# Mutating an antibody against a peptidase inhibitor I78 family protein

Our target was a peptidase inhibitor I78 family protein from Caulobacteraceae, possibly a single domain of it.

Target sequence: MSADQCGAAELQYLIGKPRTEIPVPLHPGKRRVVCSTCAVTMDFAADRQTVVFDTDTGLIQSVKCG

Starting antibody Fv, with its heavy chain (HC) and light chain (LC) each numbered sequentially: VH: QVQLVQSGAEVKKPGASVKVSCKASGYTFTGFAINWVRQAPGQGLEWMGWINPLDGKTNYAQKVQGRVTMTADTSTSTAYMDLRSLRSDDTAVYYCARSPGYYSDYYPYGMNVWGQGTTVTVSS VL: DIVMTQTPLSLSVTPGQPASISCKSSQSLLYSGGFSLLYWYLQKPGQPPQLLIYEVKFRDSGVPDRFSGSGSGTDFTLKISRVEAEDVGIYYCMQSLSSPHTFGQGTKVEIK

The predicted pose of the binder on its target:
Amino acid sequence: MSADQCGAAELQYLIGKPRTEIPVPLHPGKRRVVCSTCAVTMDFAADRQTVVFDTDTGLIQSVKCG
Amino acid sequence: QVQLVQSGAEVKKPGASVKVSCKASGYTFTGFAINWVRQAPGQGLEWMGWINPLDGKTNYAQKVQGRVTMTADTSTSTAYMDLRSLRSDDTAVYYCARSPGYYSDYYPYGMNVWGQGTTVTVSS
Amino acid sequence: DIVMTQTPLSLSVTPGQPASISCKSSQSLLYSGGFSLLYWYLQKPGQPPQLLIYEVKFRDSGVPDRFSGSGSGTDFTLKISRVEAEDVGIYYCMQSLSSPHTFGQGTKVEIK
């Protein structure tokens, strides 16, 4: 049960906020920020943060590892 | 509450230096870049550069390259802008402004928190 | 440097009426993913600037929905659907695609 290898738990407060609130990642290159209608790779990386924002409002919908 | 509070007004003579401080509170200081923007009297806004407090990396506008040093002290959550060899056309209000990280897929998302401004007057 | 050109430079508006501000860049501001790195700021009298719109169209926190942005490439517009007294100030567009980040010369909005 390896829970949060990417630090996503500390970023859940971002849900519902604009991307202007996203802090610098601890590990540059271990984050992707994608729109909710964007195509993303199907690969899984347990230590990568995936931040999804609503394409229309710009508000953050989710922060997960993957 | 997220805040940037700047040092007080300065009056300087040509050839001198000024160091403006910008103390951050209410957020993780190393999580965001600090930009410096100035505004001459009756004029528009001029971006001077940014510093990333996490690693100390800077990017200076070419117009001030060589005369400016931007630093950050993480122990006090304070950014500094040191402008040297002052000229009368450096008279301006100097703002610090926080922007989000630029390591993500999107580069700067804008400066969403601003300090109150520091007036620097350069006159003989 | 990327030059940002705003029109008009001054705008006098009856309360409750719409306002529109144009911003044109000397180069395309289009960045990866189809977004343009174009921002709108308001500087109210005696105050520091405040961010209104990021990436052309997205409102920052607390910005009323009467503010909207549009455009792409080199040609951008800020609209205020119904101007209120609190909207008085100088509006600036800004690009962050390249260093130095550059602002338009500003559009002063007044109530008549």

Every structure and every effect on binding here came from computation, not from an experiment.

## The residues facing the target's helix

In round 1, HC F32V with LC Y54D severely compromised predicted affinity relative to the parent, our best design so far. HC Phe32, in CDR-H1, had lain against target Glu21, Ile22 and Pro23. The framework residue LC Tyr54 had covered target Pro18, Arg19 and Thr20, hydrogen-bonding to the backbone of Arg19 and Gly58. The mutant could not be placed reliably. Losing either ring might explain that, and we kept the parent.

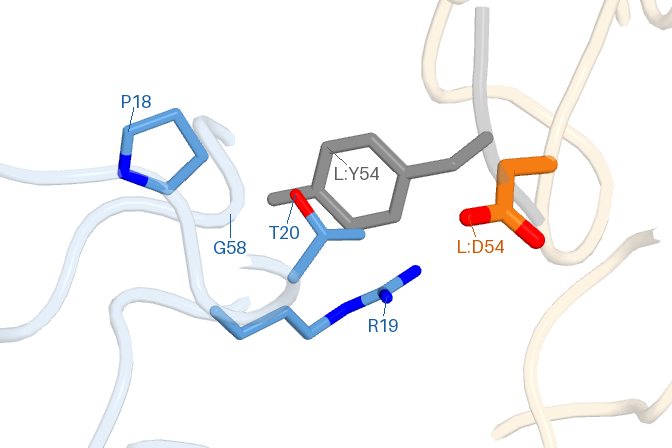
LC Y54D beside target Pro18, Arg19, Thr20 and Gly58, with the old side chain gray, the new one orange and the target blue. Each close-up shows one of several predicted models, with close polar atoms joined by dashes; the discussion ignores those that don't recur across predictions.

In round 2, the HC P100Q variant was expected to lose affinity. This CDR-H3 proline had rested on target Thr20, and with glutamine the binding mode became uncertain. A flexible, polar chain was perhaps a poor substitute for a ring there.

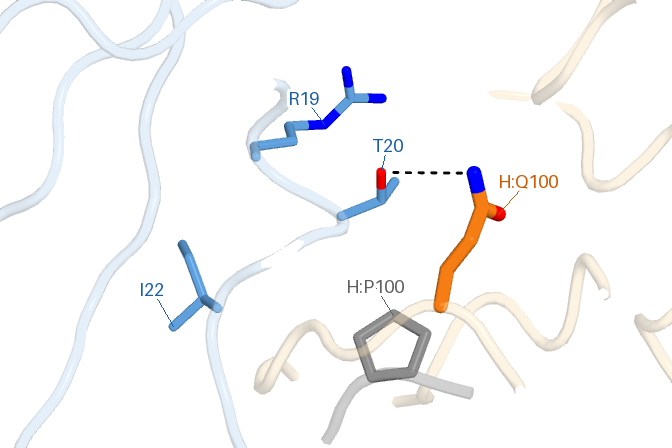
HC P100Q near target Arg19, Thr20 and Ile22.

Round 3 paired LC F35I with LC Y54T, and the predicted effect on binding was unfavorable. LC Phe35, in CDR-L1, had contacted target Phe53, while LC Tyr54 had held the Arg19 region. Again no dependable structure emerged. Small branched side chains probably lacked the reach of the rings, though we could not divide the blame.

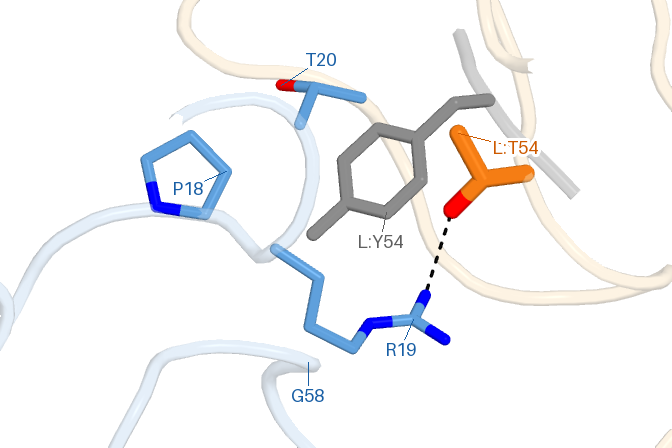
LC Y54T with target Pro18, Arg19, Thr20 and Gly58.

## The heavy-chain loops

With HC L54A, in round 4, modelled binding held steady, so the parent stayed. This CDR-H2 leucine had only grazed target Val24 and Pro25, and alanine made no lasting contact. Apparently there had been little to lose.

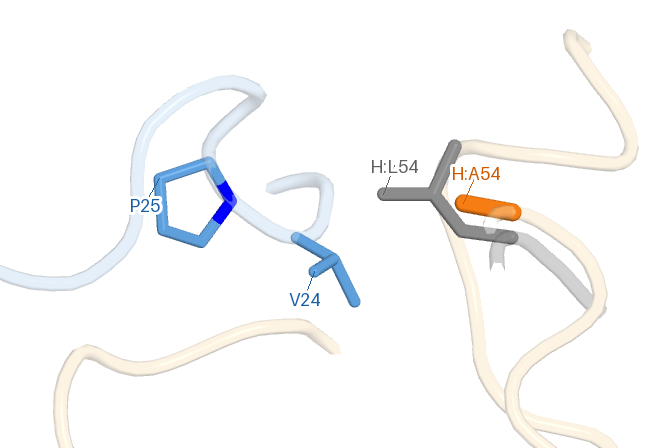
HC L54A next to target Val24 and Pro25.

Round 5 tried HC F32K alone, and predicted affinity was badly compromised. The phenylalanine had covered target Glu21, Ile22 and Pro23, whereas the lysine variant found no convincing position on the target. You might have expected lysine to pair with Glu21, but this site seemed to need a broad nonpolar face more than a charge.

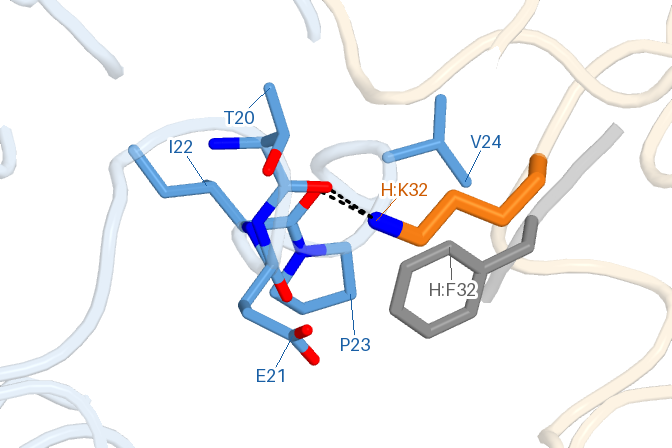
HC F32K beside the target stretch from Thr20 to Val24.

In round 6, the HC Y106F and HC Y109F double variant was expected to keep the parent's affinity. Both sat in CDR-H3. Tyr106 had touched target Phe53, a contact that phenylalanine did not maintain, and position 109 made no stable contact either way. Neither hydroxyl looked important, and we left the parent unchanged.

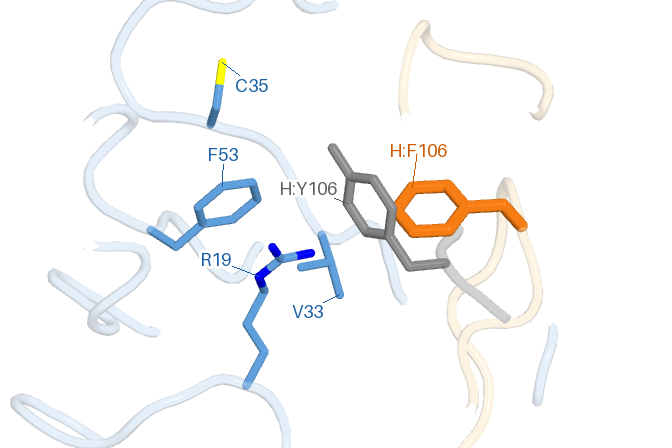
HC Y106F among target Arg19, Val33, Cys35 and Phe53.

For HC Y109S, in round 7, the computed effect on binding was essentially nil. Neither tyrosine nor serine engaged the target, so even the ring appeared dispensable. LC Phe35 picked up a contact with target Cys35, to no evident benefit, and the mutation was not kept.

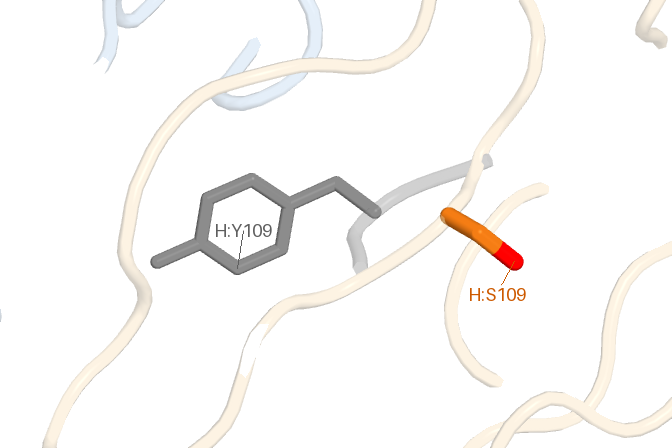
HC Y109S, with the old binder laid onto the new pose and no target residue near enough to draw.

## CDR-L2 and the backbone contact at CDR-H1

With LC S61N, in round 8, predicted binding stayed level with the parent. Serine had just brushed target Pro18, and the larger asparagine settled against it. A fuller contact at this edge seemed worth little, so serine remained.

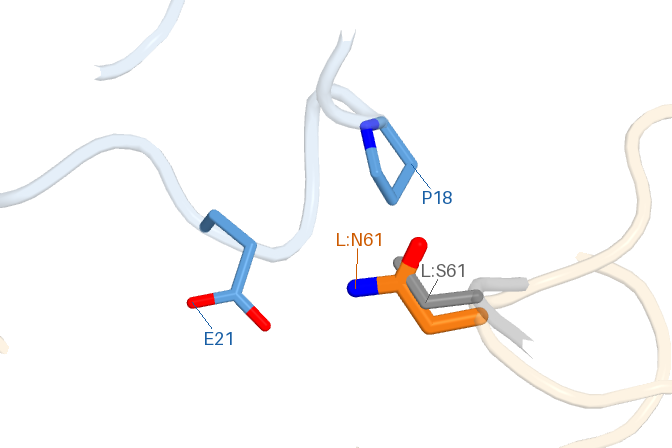
LC S61N near target Pro18 and Glu21.

Round 9 combined HC G31L with LC F58T, and predicted affinity fell steeply. HC Gly31 had made a backbone-to-backbone hydrogen bond with target Val24, and LC Phe58, in CDR-L2, had leaned on target Thr57 and Gly58. The mutant's placement was unreliable. Leucine may have crowded the close backbone approach, threonine may have left a gap, or both.

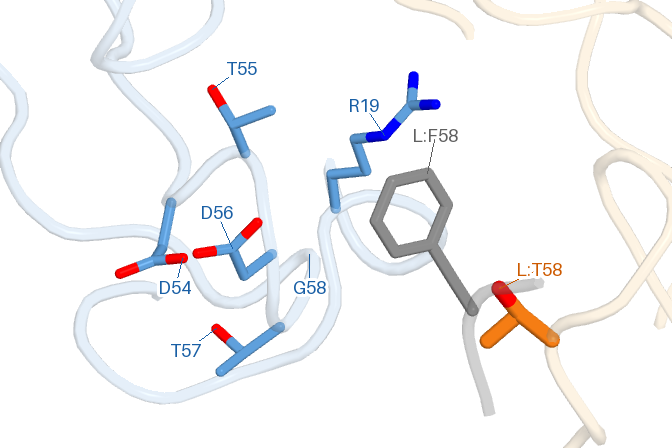
LC F58T with target Arg19 and the stretch from Asp54 to Gly58.

## CDR-H3 and CDR-L2 around target Arg19

In round 10, the variant carrying HC D55S and HC P100Y was predicted to gain a great deal of affinity, and it became the parent. Position 55, in CDR-H2, had no persistent contact before or after. Tyr100 lay on target Thr20, as proline had. The real difference appeared at HC Tyr102, which now hydrogen-bonded to target Arg19, made a backbone hydrogen bond with Arg31 and rested on Val33. Replacing proline plausibly let CDR-H3 settle differently, with the tyrosine ring giving support that glutamine had not. Still, the two mutations were not separated.

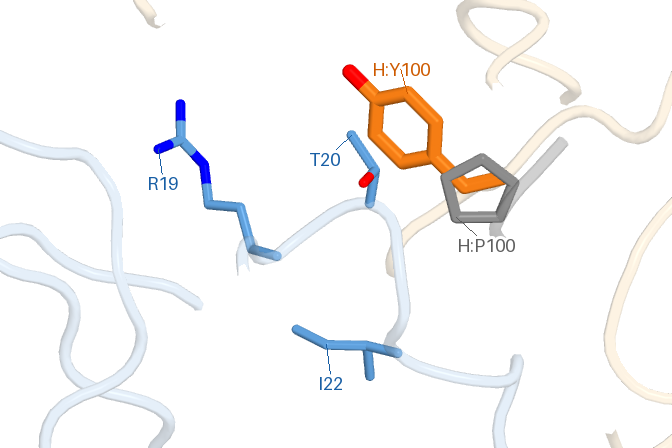
HC P100Y beside target Arg19, Thr20 and Ile22.

Round 11 introduced LC F58W, whose predicted effect was favorable, and we carried it forward. In the new parent, phenylalanine had touched target Arg19, Phe53, Thr57 and Gly58. Tryptophan kept all of these and added a hydrogen bond to the backbone of target Thr55, while LC Asp60 gained packing against target Thr20. The indole likely suited this site because it offered both a wide ring and an NH donor.

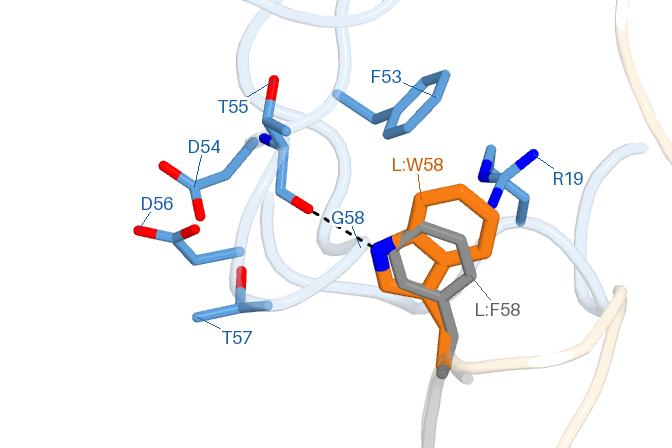
LC F58W with target Arg19 and the stretch from Phe53 to Gly58.

## The rim of the interface

With HC T30I, in round 12, modelled binding improved, and this variant became the parent. The CDR-H1 threonine had scarcely reached target Leu26, whereas isoleucine packed against it. Trading a hydroxyl for more hydrocarbon presumably made a better partner for the leucine.

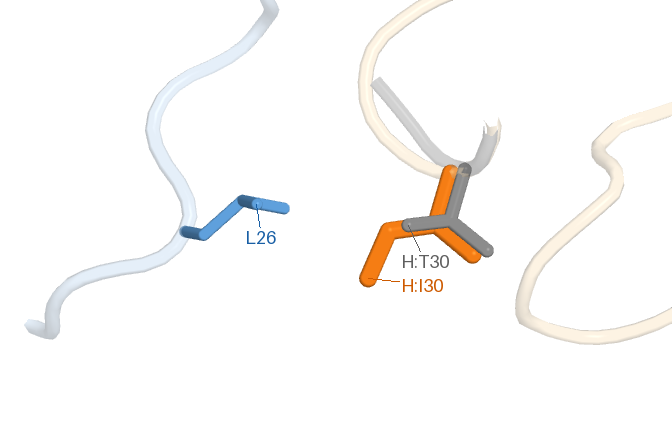
HC T30I next to target Leu26.

Round 13 paired HC N52S with LC S99T, leaving predicted affinity practically unaltered. Neither position, in CDR-H2 and CDR-L3 respectively, held on to the target before or after. Elsewhere, HC Leu54 met target Leu26 and HC Tyr103 met target Arg31, but these contacts brought no clear advantage and the parent stood.

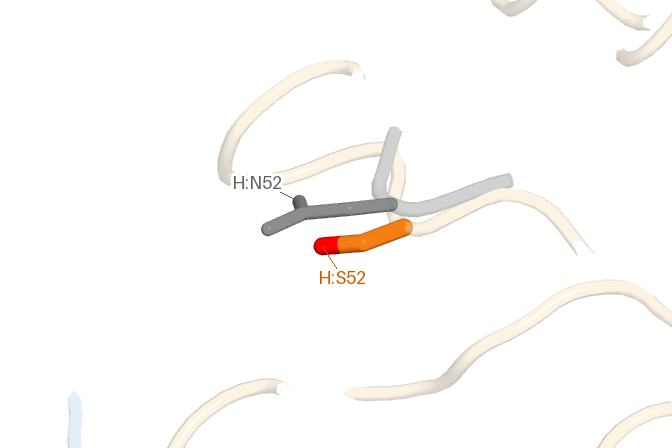
HC N52S, with no target residue close enough to show.

## The light-chain face

In round 14, the LC Y54L and LC W58F variant was expected to lose much of the parent's affinity. Leucine touched only target Arg19, giving up the tyrosine's packing on Pro18 and Thr20 and its backbone hydrogen bonds. Phenylalanine kept target Arg19 and Phe53 but let go of Thr55, Thr57 and Gly58. HC Tyr100 also lost target Arg19, and LC Asp60 lost target Thr20. Neither replacement side chain could donate a hydrogen bond, which may have loosened the whole patch.

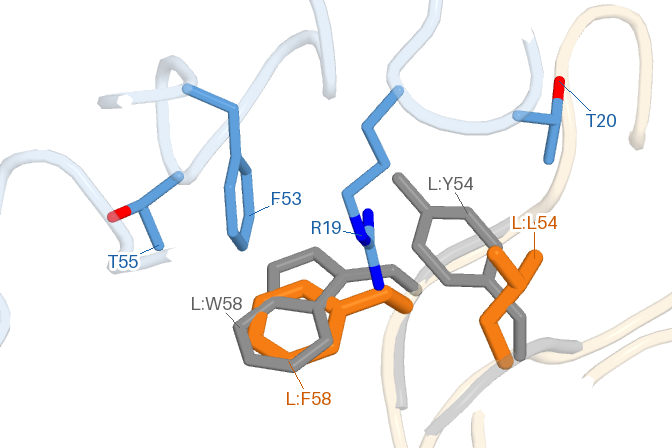
LC W58F and LC Y54L near target Arg19, Thr20, Phe53 and Thr55, with the old binder laid onto the new pose.

Round 15 tested LC S99T by itself, and the computed effect was negligible. Like serine, threonine made no sustained contact, so its extra methyl apparently had nothing to meet. We stayed with the parent.

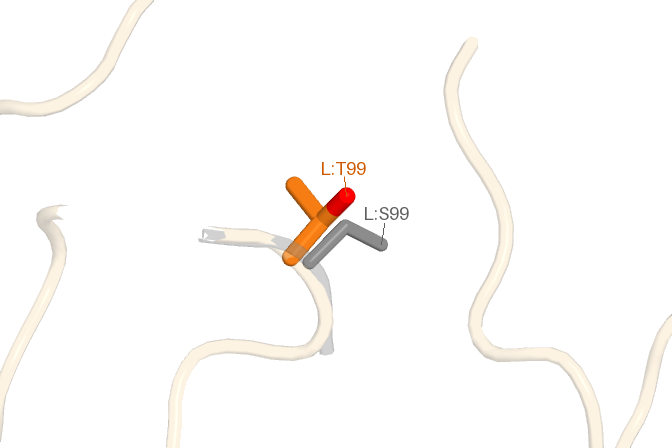
LC S99T, with no target residue within drawing range.

## CDR-H3 and its light-chain neighbors

With HC Y102L and LC F35M, in round 16, predicted binding deteriorated sharply. Leucine still touched target Arg19 and Val33, but lost the tyrosine's Ile22 contact and the hydrogen bonds to Arg19 and Arg31. Methionine kept target Phe53 but not Val33. HC Tyr103 gained a contact with target Val33, while LC Tyr54 lost its bond to the target Arg19 backbone. Nonpolar bulk alone seemed insufficient, although either mutation could have driven the loss.

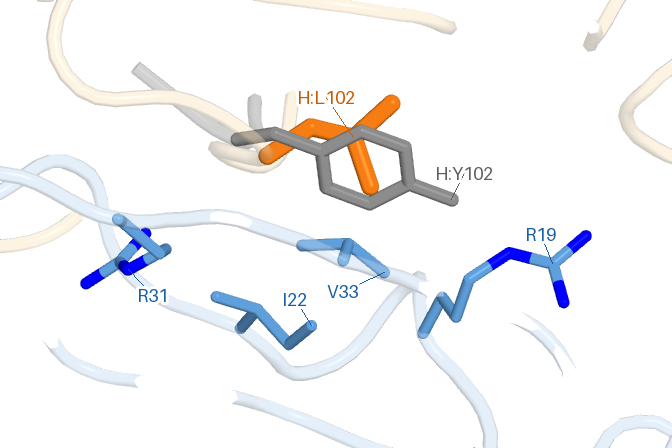
HC Y102L among target Arg19, Ile22, Arg31 and Val33.

Round 17 combined HC Y100F with LC W58F, and predicted affinity was heavily compromised. HC Tyr100 had lain on target Arg19 and Thr20, and LC Trp58 had bonded to the target Thr55 backbone. The mutant gave no trustworthy complex. Undoing round 11 probably contributed. The Tyr100 hydroxyl may also have mattered, but the contacts showed no hydrogen bond to explain why.

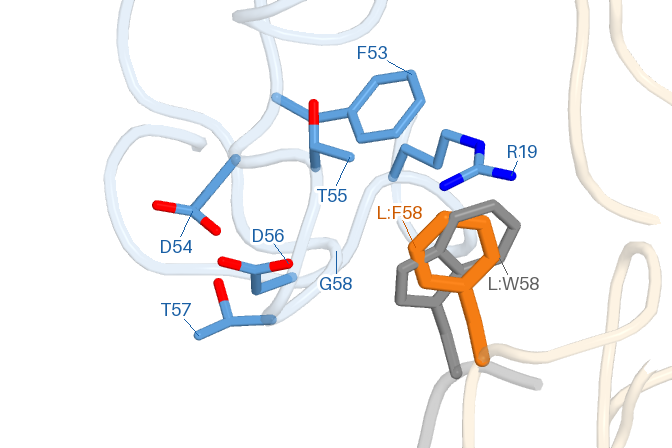
LC W58F beside target Arg19 and the stretch from Phe53 to Gly58.

In round 18, the HC Y100P and HC D105G variant was predicted to lose affinity by a wide margin. Proline retained target Thr20 but not Arg19, and position 105, also in CDR-H3, had no stable contact in either form. HC Tyr102 lost its backbone bond to target Arg31, HC Tyr106 left target Val24, and LC Phe35 left target Val33. This partly mirrored round 10, suggesting that Tyr100 organized the loop, though the glycine could have unsettled it too.

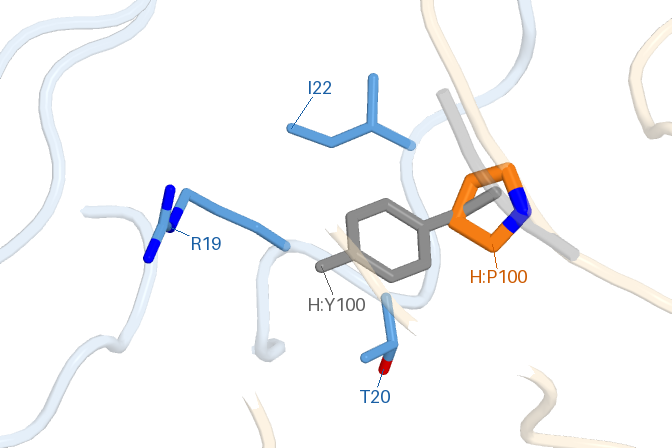
HC Y100P with target Arg19, Thr20 and Ile22.

## What this target wants

The best design was the one from round 12, carrying HC T30I, HC D55S, HC P100Y and LC F58W. Its interface was modelled with confidence, and it was predicted to bind far better than the start.

Final sequence: VH: QVQLVQSGAEVKKPGASVKVSCKASGYTFIGFAINWVRQAPGQGLEWMGWINPLSGKTNYAQKVQGRVTMTADTSTSTAYMDLRSLRSDDTAVYYCARSYGYYSDYYPYGMNVWGQGTTVTVSS VL: DIVMTQTPLSLSVTPGQPASISCKSSQSLLYSGGFSLLYWYLQKPGQPPQLLIYEVKWRDSGVPDRFSGSGSGTDFTLKISRVEAEDVGIYYCMQSLSSPHTFGQGTKVEIK

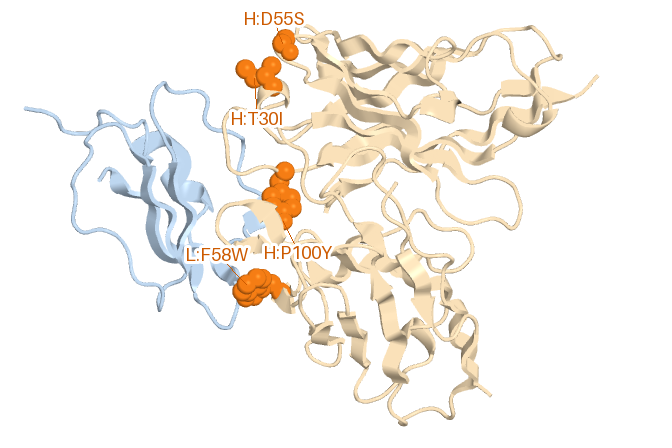
The whole final complex, with the target pale blue, the binder pale orange and side chains that differ from the start as orange spheres.

The predictions favored surrounding target Arg19 and Thr20 with aromatic side chains that also carried a polar group: tyrosine at HC 100, HC 102 and LC 54, and tryptophan at LC 58, reaching the target Thr55 backbone. Only the tryptophan's contribution was isolated; the case for the tyrosines rested on paired mutations and contacts.

On the flanks, they favored nonpolar partners: HC Ile30 for target Leu26, HC Phe32 for target Glu21 through Pro23 and, less certainly, LC Phe35 for target Val33 and Phe53. HC Gly31 kept its backbone bond to target Val24. Salt bridges joined HC Arg98 to target Glu21 and LC Glu55 to target Arg19, while HC Asn112 and LC Asp60 hydrogen-bonded to target Thr20, but those four positions were never varied.

Changes at HC 52, 54, 106 and 109 or LC 61 and 99 made little predicted difference. The predictions argued against lysine at HC 32, glutamine or proline at HC 100, possibly bulk at HC 31, and trading the central rings for smaller or purely nonpolar side chains.